The target is a DUF4162 domain-containing protein from an unclassified *Frankia*, and the binder is a 66-residue minibinder.

Target sequence: MIARAIMHQPEVLFLDEPTTGLDPQSRLSVHDIITGLQTAGQTIMLITHDMAEADALADRIAIIDHGRLLTLDTPTRLKRSIRGGTVVTVTADGPDPAELAAALVANVPATRDARPLGGTVMLTVDDGQPVLPAVLAAADACHARLREVRVDPPSLESVFIQFTGKELRES

Starting binder sequence: QIKFENKEDILELANIFAEISSPNLSEKERLEKAEYLAERFGINVEDVLGYSAPKYDYPIFILVVR

Predicted starting complex, target first:
């Protein structure tokens, strides 16, 4: 399939799930071919359900579900556009995690949820929000000694879940 | 003529491709849309018709790599 499509050098090269079922090394080889074609000026329209592949290769991503176009944008803008896509994990000594969670909600704007999770508090915030000053303020307010603040930026997996609603609770 | 630098052309392509994946689309309608994509964007009609989006019961990504 890929070899036949390449031989013709079409204006738009159409690749339908070209790496599905391949072992990891063969996958990398196909990605190298795609990247080489892109460098040579070939426009490629690639269909995939693999988020890592999409993140690695795409200039523009369209998410399509059941005949509907849910979104179309660059990977960077998609990751920035979702609300509550950044996960902040706070571990502290001192107060009950529930008390810290309440203080975090009060001090961190645009928090969607803040919940205790195994001795830590996990909250979600918008990308690009300066969370550290607010976390420090919350810790001061409840006399907590911060042990760790981890900030996990949004991923295409987060974007996918937010646009499609395909989370574990919906299965 | 292909103008993938134009946001409107990319949006048109993505919308038509989404429509082709609709479960309620007739075979005639699929062919008409595939022929339009081929004429408008220079995509091979057989490749578009070989696209099996209606059989996917999960969301898919369409990547434009330039």

All the structures and binding effects described here are computed, not measured; they are plausible, but they remain predictions.

The first mutant carries I62L + V65R, and its predicted binding is unchanged from the starting design, which stays the template. I62 sits in the binder's strand, against target M45 and I64, with a backbone hydrogen bond to target A62. As leucine it pairs with target L46 instead and lies against L46, A54 and A58. V65, in the loop after the strand, touches target Q38 and L57; arginine there makes only marginal contact with T43 and D59. One apolar side chain replaces another at 62, which may be why that site adapts.

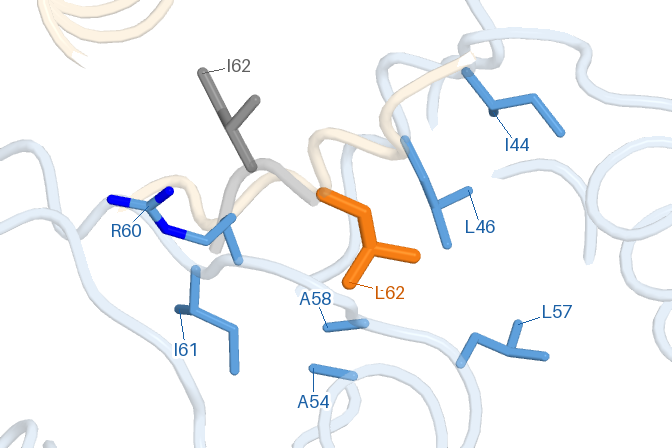
I62L, with the old side chain in gray, the new one in orange and target residues including L46, A54 and A58 in blue; the old binder is laid onto the new pose. In every panel, a dashed line is a polar contact in that particular model; the text follows the consensus of the predictions, so the two can differ.

Next comes F17L + F41L + V64A, again with no change in predicted binding, so the template stands. F17, in helix 1, covers target F14, M45 and I47; L17 reaches F14 and I64. F41, in helix 2, is only loosely placed near E11 and V12, whereas L41 sits against V12 and M45. V64, in the strand, gives up its backbone hydrogen bonds to target D59 and R60 when it becomes alanine. The gains at 41 may offset the losses at 64, but the three substitutions cannot be separated.

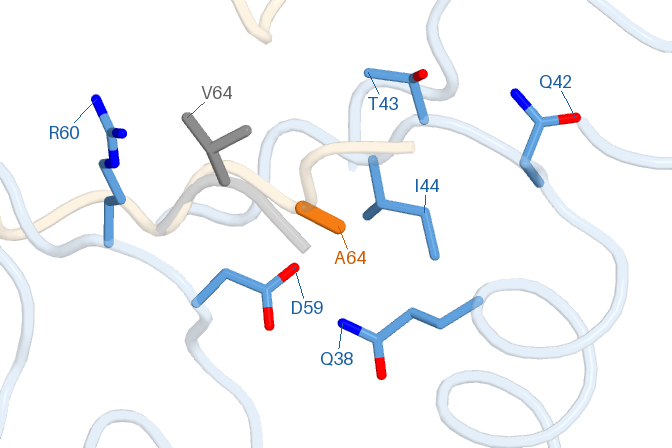
V64A in the binder strand, drawn with target residues including I44, D59 and R60.

The Y56W + L63Q mutant also leaves the modelled interaction as strong as before, and the template is kept. Y56, in the loop before the strand, hydrogen-bonds to target D16 and E17; tryptophan holds no lasting contact there. L63, in the strand, rests on target L46, T48, A54, A58 and I61 and shares a backbone hydrogen bond with L46. Q63 keeps only A58 from that list, and its side chain hydrogen-bonds to the backbone of L57. Given how much contact disappears, the unchanged prediction is not explained by the contacts.

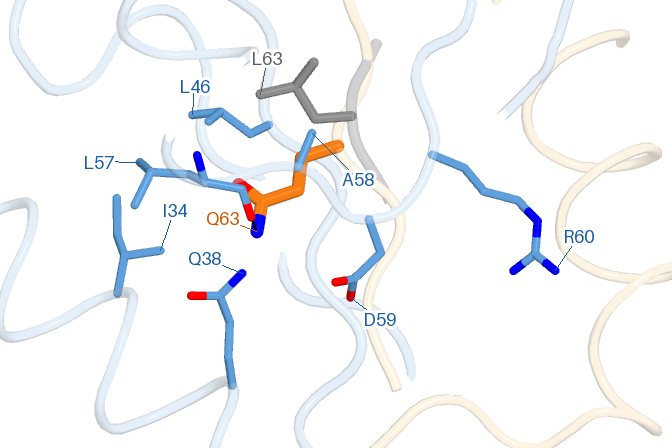
L63Q, shown with target residues including L46, L57 and A58.

With I60M + L63S, predicted binding is once more unchanged, and neither substitution is carried forward. M60, in the strand, keeps everything I60 has: contact with target I47 and a backbone hydrogen bond with I64. S63 retains the backbone hydrogen bond with L46 but touches only L46 and A58. Serine is much smaller than leucine, which probably accounts for the lost contacts, while the strand pairing survives.

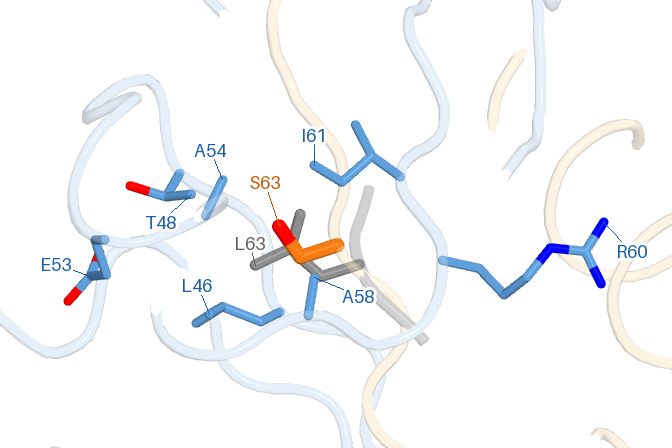
L63S, shown with target residues including L46, T48, A54 and A58.

A18D + I43V weakens the modelled interaction severely, and the template is retained. A18 faces the target from helix 1, lying against I64, R68 and L69; I43, in a loop, touches V12. The model no longer places this mutant reliably, so its new contacts cannot be read. Aspartate is larger than alanine as well as charged, and there may be little room for it at 18. Valine at 43 is a milder change, but its share is not isolated.

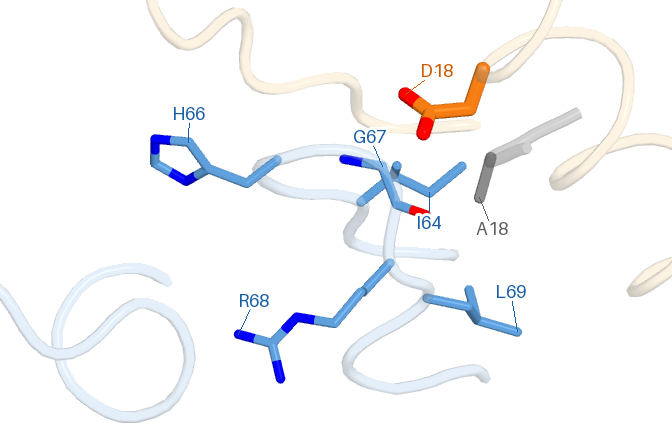
A18D on helix 1, shown with target residues I64, H66, G67, R68 and L69.

For Y51I + V65D, predicted binding holds level with the template, which is not replaced. Y51, in a loop, contacts target F14 and I47; I51 keeps both and adds D16. At 65, valine's contacts with Q38 and L57 and its backbone hydrogen bond with I44 give way to aspartate touching G41, with its side chain hydrogen-bonded to the backbone of Q42. Elsewhere, Y56 loses its hydrogen bonds to D16 and E17. An apolar side chain can evidently still cover F14 and I47 in this model.

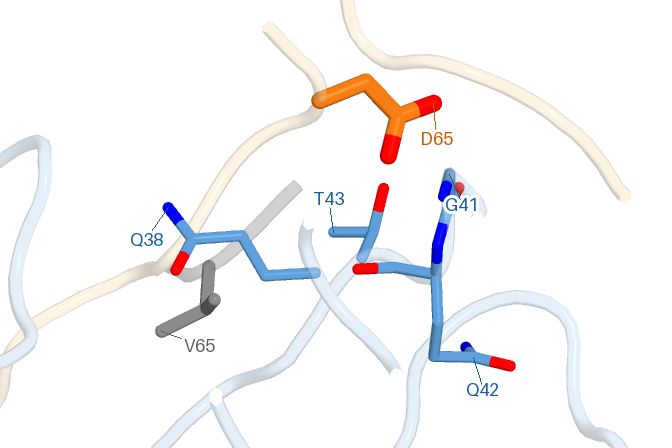
V65D near target Q38, G41, Q42 and T43, with the old binder laid onto the new pose.

I2V + A18R reduces predicted binding drastically, so the template does not move. I2, in the N-terminal loop, lies against target E11 and V12, and A18 again faces I64, R68 and L69. No dependable pose is available for the mutant. Arginine is far bulkier than alanine and brings a positive charge close to target R68, a likely though unproven source of the trouble. The trimming of isoleucine to valine at 2 comes along with it and cannot be judged alone.

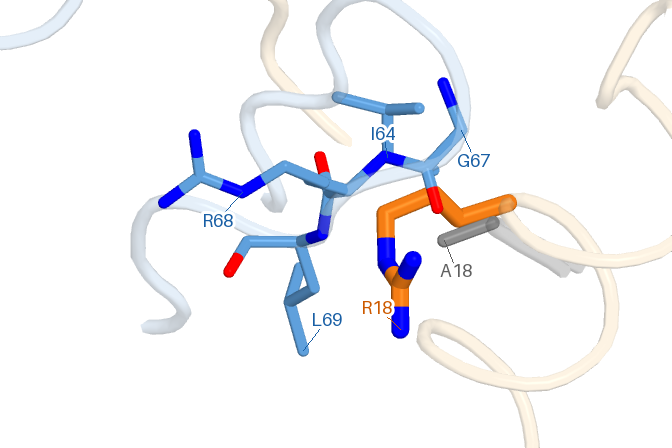
A18R, shown with target I64, G67, R68 and L69, the mutant being laid onto the earlier design's pose.

The L13K + E19G mutant is predicted to bind far less well, and the template is unchanged. L13, in helix 1, sits on target M45; E19, further along that helix, comes only faintly near G67. The mutant's placement is too uncertain to give contacts. Lysine puts a charge where an apolar side chain met methionine, which probably costs binding. Glycine can also loosen a helix, so the blame cannot be assigned to one substitution.

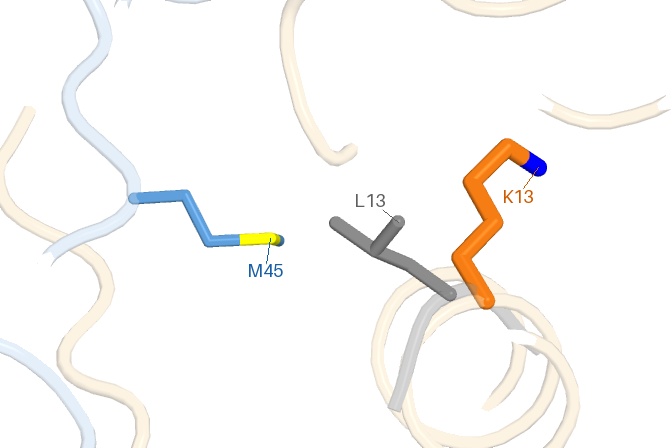
L13K on helix 1, shown with target M45.

In P23V + V48I, predicted binding is unchanged, and both positions revert to the template. P23, in a loop, is at the margin of target H66, and V48, in helix 3, is at the margin of F14. After substitution neither side chain keeps a steady contact. Small gains appear elsewhere: N15 reaches target L69, A18 reaches G67 and Y51 reaches D16. Because both original contacts are slight, little is likely to be at stake here.

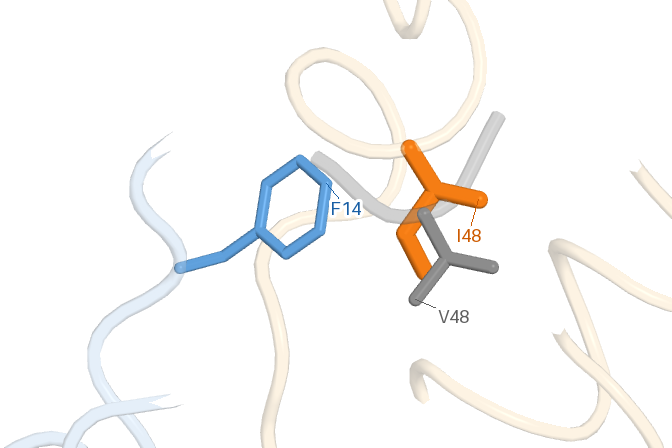
V48I on helix 3, shown with target F14.

Q1L + I10L gives another mutant with the modelled interaction unchanged, and the template carries on as it is. At the N-terminus, L1 settles against target E11, which Q1 only grazes. In helix 1, I10 touches target L72, and L10 touches both L72 and R60. Leucine and isoleucine are equal in size and similarly apolar, so a near-neutral exchange at 10 is easy to rationalise.

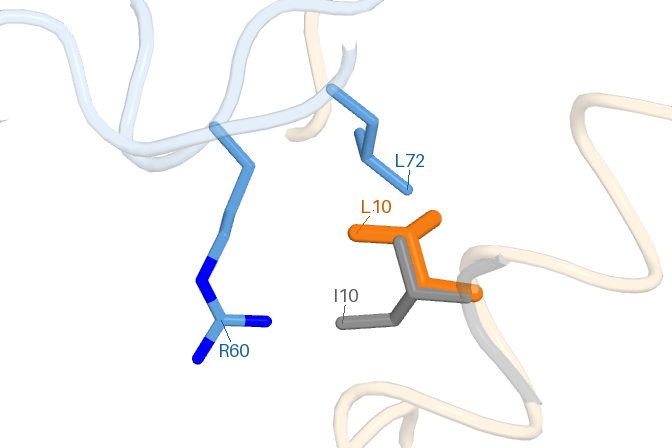
I10L on helix 1, shown with target R60 and L72.

Y58H + L63I leaves predicted binding where it was, and the template remains. Y58, in the loop leading into the strand, touches target H49; H58 instead contacts and hydrogen-bonds to D65 and K166. I63 loses the side-chain contacts of L63 and exchanges its backbone partner, from target L46 to R60. Contacts from P59, I60 and F61 thin out too. The new polar contacts at 58 may compensate for these losses.

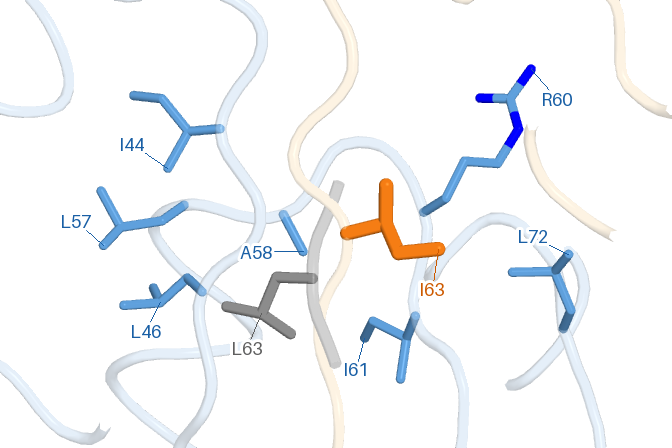
L63I in the binder strand, shown with target residues including L46, A58, R60 and I61.

Predicted binding is also unchanged for N15D + F61L, which is not carried forward. N15, in helix 1, is at the edge of target L69, and aspartate stays there. F61, in the strand, contacts T48, M51, A54, I61, I63 and F160; L61 keeps the backbone hydrogen bond with T48 but no longer touches A54 or I61. Leucine is smaller than phenylalanine, which fits the narrower footprint, yet it still covers much of the same apolar surface.

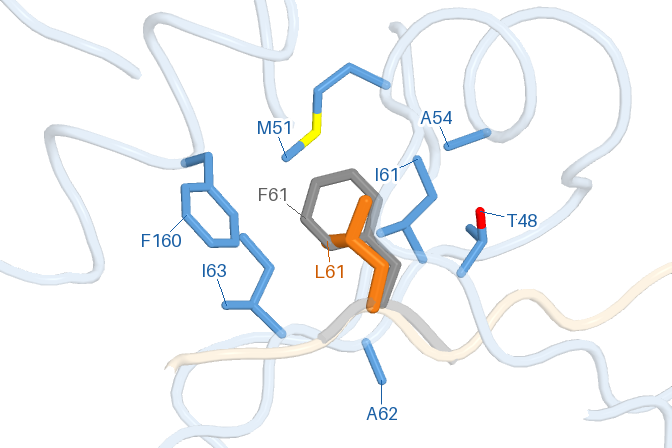
F61L, shown with target residues including T48, M51, A54, I61 and F160.

P59L + L63I improves predicted binding, and this mutant becomes the new template with both substitutions. P59, at the start of the strand, touches target D65, F160, T164 and K166; L59 trades these for a backbone hydrogen bond with I64. I63 again has its backbone hydrogen bond with R60 in place of the one with L46. Proline lacks the backbone N–H that leucine has, so P59L may favor strand pairing. L63I alongside Y58H gives no gain, which makes P59L, or the pair together, the likelier source, though P59L is never tested alone.

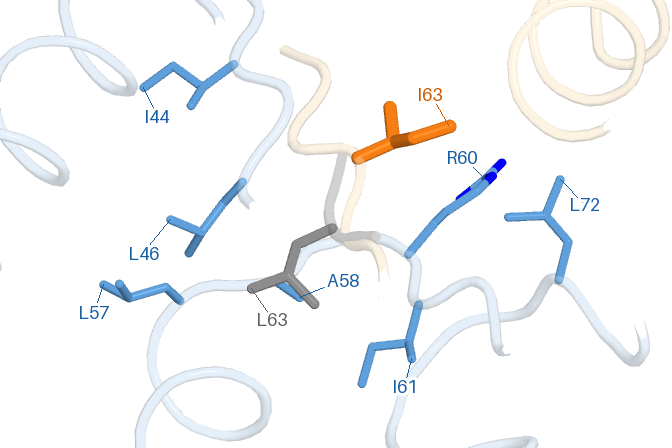
L63I in the mutant that also carries P59L, shown with target residues including I44, L46, R60 and L72.

Against this new template, A18T + R66T weakens the modelled interaction, and neither substitution is kept. T18 holds on to target I64, R68 and L69 and adds G67. In the C-terminal loop, T66 still touches G41 and adds Q42. P23 loses H66. The contacts do not explain the drop: both altered sites gain a neighbor. Threonine's extra bulk at 18 could be a strain the contacts don't show, but R66T may contribute as well.

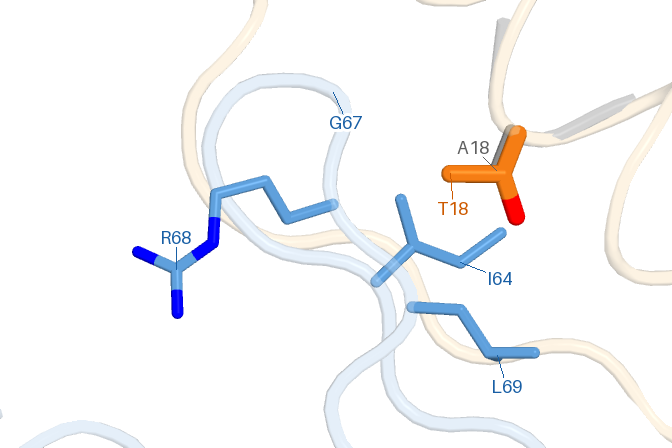
A18T on helix 1, shown with target I64, G67, R68 and L69.

K7E + V64L makes the predicted binding better, and both substitutions join the template. K7, in helix 1, has no steady partner on the target; E7 forms a salt bridge with target R60. L64 keeps the strand's backbone hydrogen bond with I44 and, in place of V64's contact with Q38, reaches L57 and A58. Opposite charges at 7 and a larger apolar side chain at 64 both plausibly help, but the two arrive together and their shares are unknown.

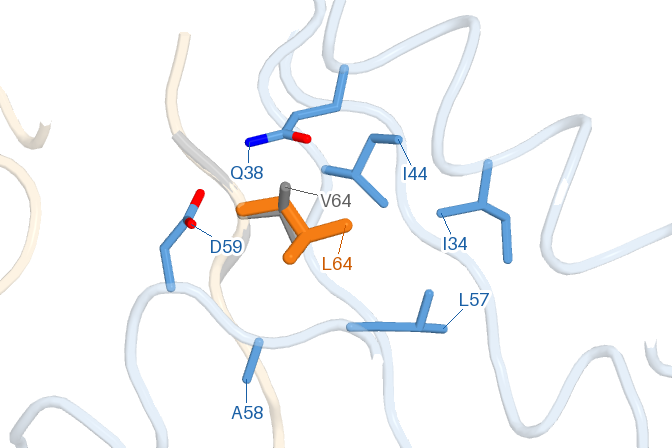
V64L, shown with target residues including Q38, I44, L57 and A58.

A18L + F61L sharply reduces predicted binding, leaving the template as it was. In this template F61 lies against target M45, I47, A62 and I64 and pairs through its backbone with A62, a different setting from the one it has in the starting design. A18 still faces I64, R68 and L69. The mutant has no trustworthy pose to compare. Leucine at 18 is apolar but much larger than alanine, so crowding is a reasonable suspicion; the smaller side chain at 61 may also matter here.

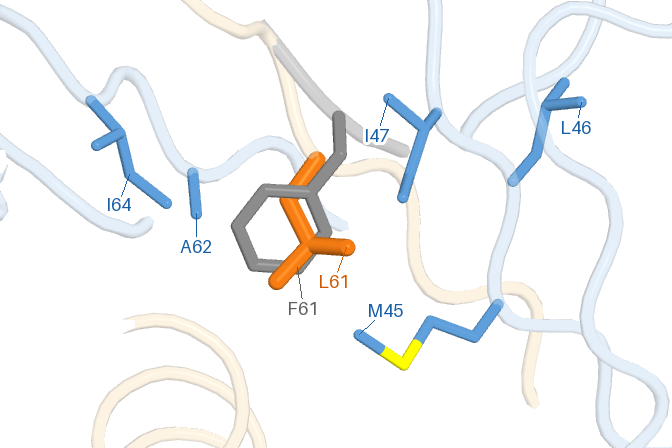
F61L in the updated design, shown with target M45, L46, I47, A62 and I64.

L13F + A18L + I63G is also predicted to bind far more weakly, and the template persists. L13 rests on target M45, A18 on I64, R68 and L69, and I63 shares a backbone hydrogen bond with R60. Here too the pose is too unsure to read. The substitutions enlarge two helix side chains and remove one from the strand, so poor fit is a sensible inference, but nothing singles out the most damaging of the three.

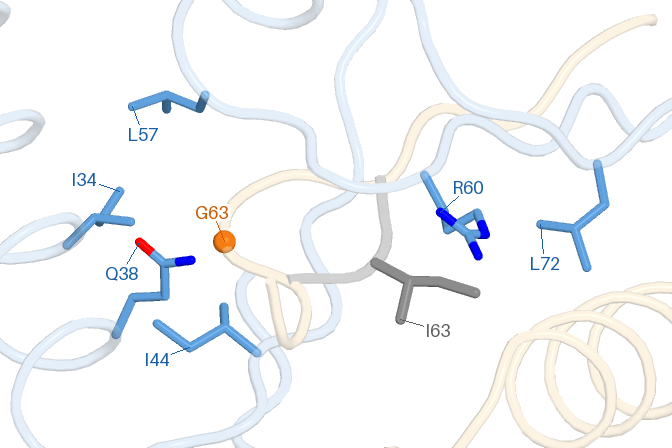
I63G, shown with target residues including I44, L57, R60 and L72, the mutant being laid onto the earlier design's pose.

L11E + Y56G + I62L strengthens the modelled interaction, and all three substitutions enter the template. E11, in helix 1, still touches target L72, as L11 does. Y56 loses H49, while G56 makes a backbone hydrogen bond to H66. L62 keeps the contacts of I62 with L46, T48, A54 and A58, and its backbone hydrogen bond with L46. Nearby, V48 reaches F14, and S52 hydrogen-bonds to D16 through both backbone and side chain. These added polar contacts may underlie the gain, which can't be credited to any one substitution.

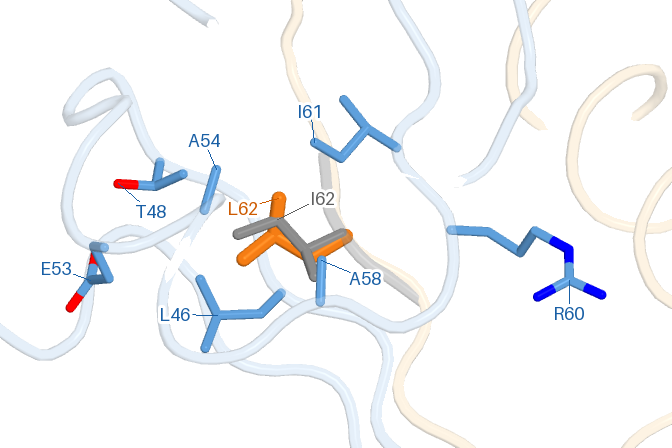
I62L in the updated design, shown with target residues including L46, T48, A54 and A58.

With S22D + Y51F, predicted binding falls steeply, and the template is left intact. D22, in the loop after helix 1, sits against target G67, where S22 is only marginally near H66 and G67. F51 keeps Y51's contacts with F14 and I47. P23 loses H66, V48 loses F14, and S52 loses its backbone hydrogen bond to D16. Those losses point the same way as the prediction, but they seem too modest to explain so large a fall.

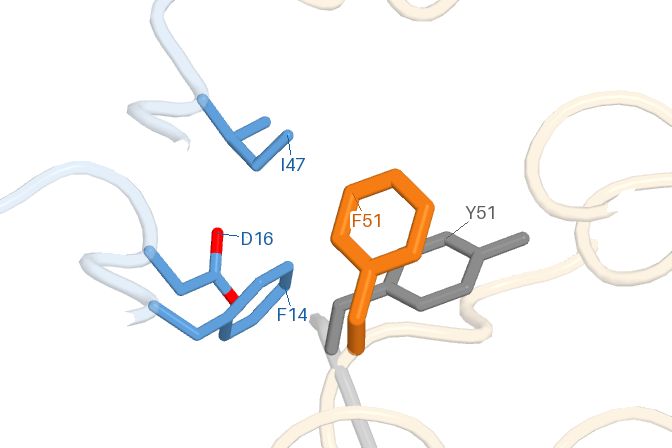
Y51F, shown with target F14, D16 and I47.

The best design overall is therefore the mutant that adds L11E + Y56G + I62L to P59L, L63I, K7E and V64L. Its predicted binding is far better than that of the starting design.

Final binder sequence: QIKFENEEDIEELANIFAEISSPNLSEKERLEKAEYLAERFGINVEDVLGYSAPKGDYLIFLILVR

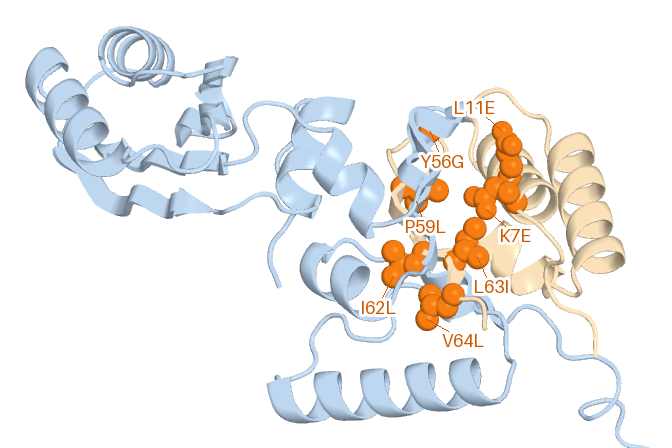
The whole final complex, with the target in pale blue, the binder in pale orange and the side chains that differ from the start as orange spheres.

What the predictions favor for this target is, first, a well-paired binder strand. Residues 59 to 64 run along target strands that include I44–I47 and D59–I64, and backbone hydrogen bonds recur along that stretch in the final model. Leucine at 59 is favored over proline, at least together with isoleucine at 63. Apolar side chains suit 61, 62 and 64: F61 covers M45, I47, A62 and I64, L62 covers L46, T48, A54 and A58, and L64 reaches Q38, I44 and L57. Position 63 tolerates glutamine, serine or isoleucine in the starting design, so its side chain seems less critical there; glycine appears only in a much weaker mutant with other changes.

Helix 1 supplies the second surface. Position 18 favors a small residue: aspartate, arginine, threonine and leucine all accompany weaker predicted binding, though never alone. Leucine is the safe choice at 13, facing M45, since lysine and phenylalanine both occur in much weaker mutants, again with companions. Near R60, an acidic residue at 7 is favored for its opposite charge. Position 11 accepts glutamate beside L72, and 10 accepts either isoleucine or leucine.

Around F14 and D16, the final design keeps Y51 against F14 and I47, with S52 hydrogen-bonded to D16. Isoleucine at 51 is tolerated in the starting design, so the steep loss with Y51F + S22D can't be pinned on the missing hydroxyl; keeping both Y51 and S22 is the cautious course. The edges are more forgiving: position 65 accepts arginine or aspartate in the starting design without predicted change. The main things to avoid are bulk or charge at 18, charge at 13, and reading a longer list of contacts as proof of tighter binding, because A18T + R66T gains contacts and is still predicted to be weaker.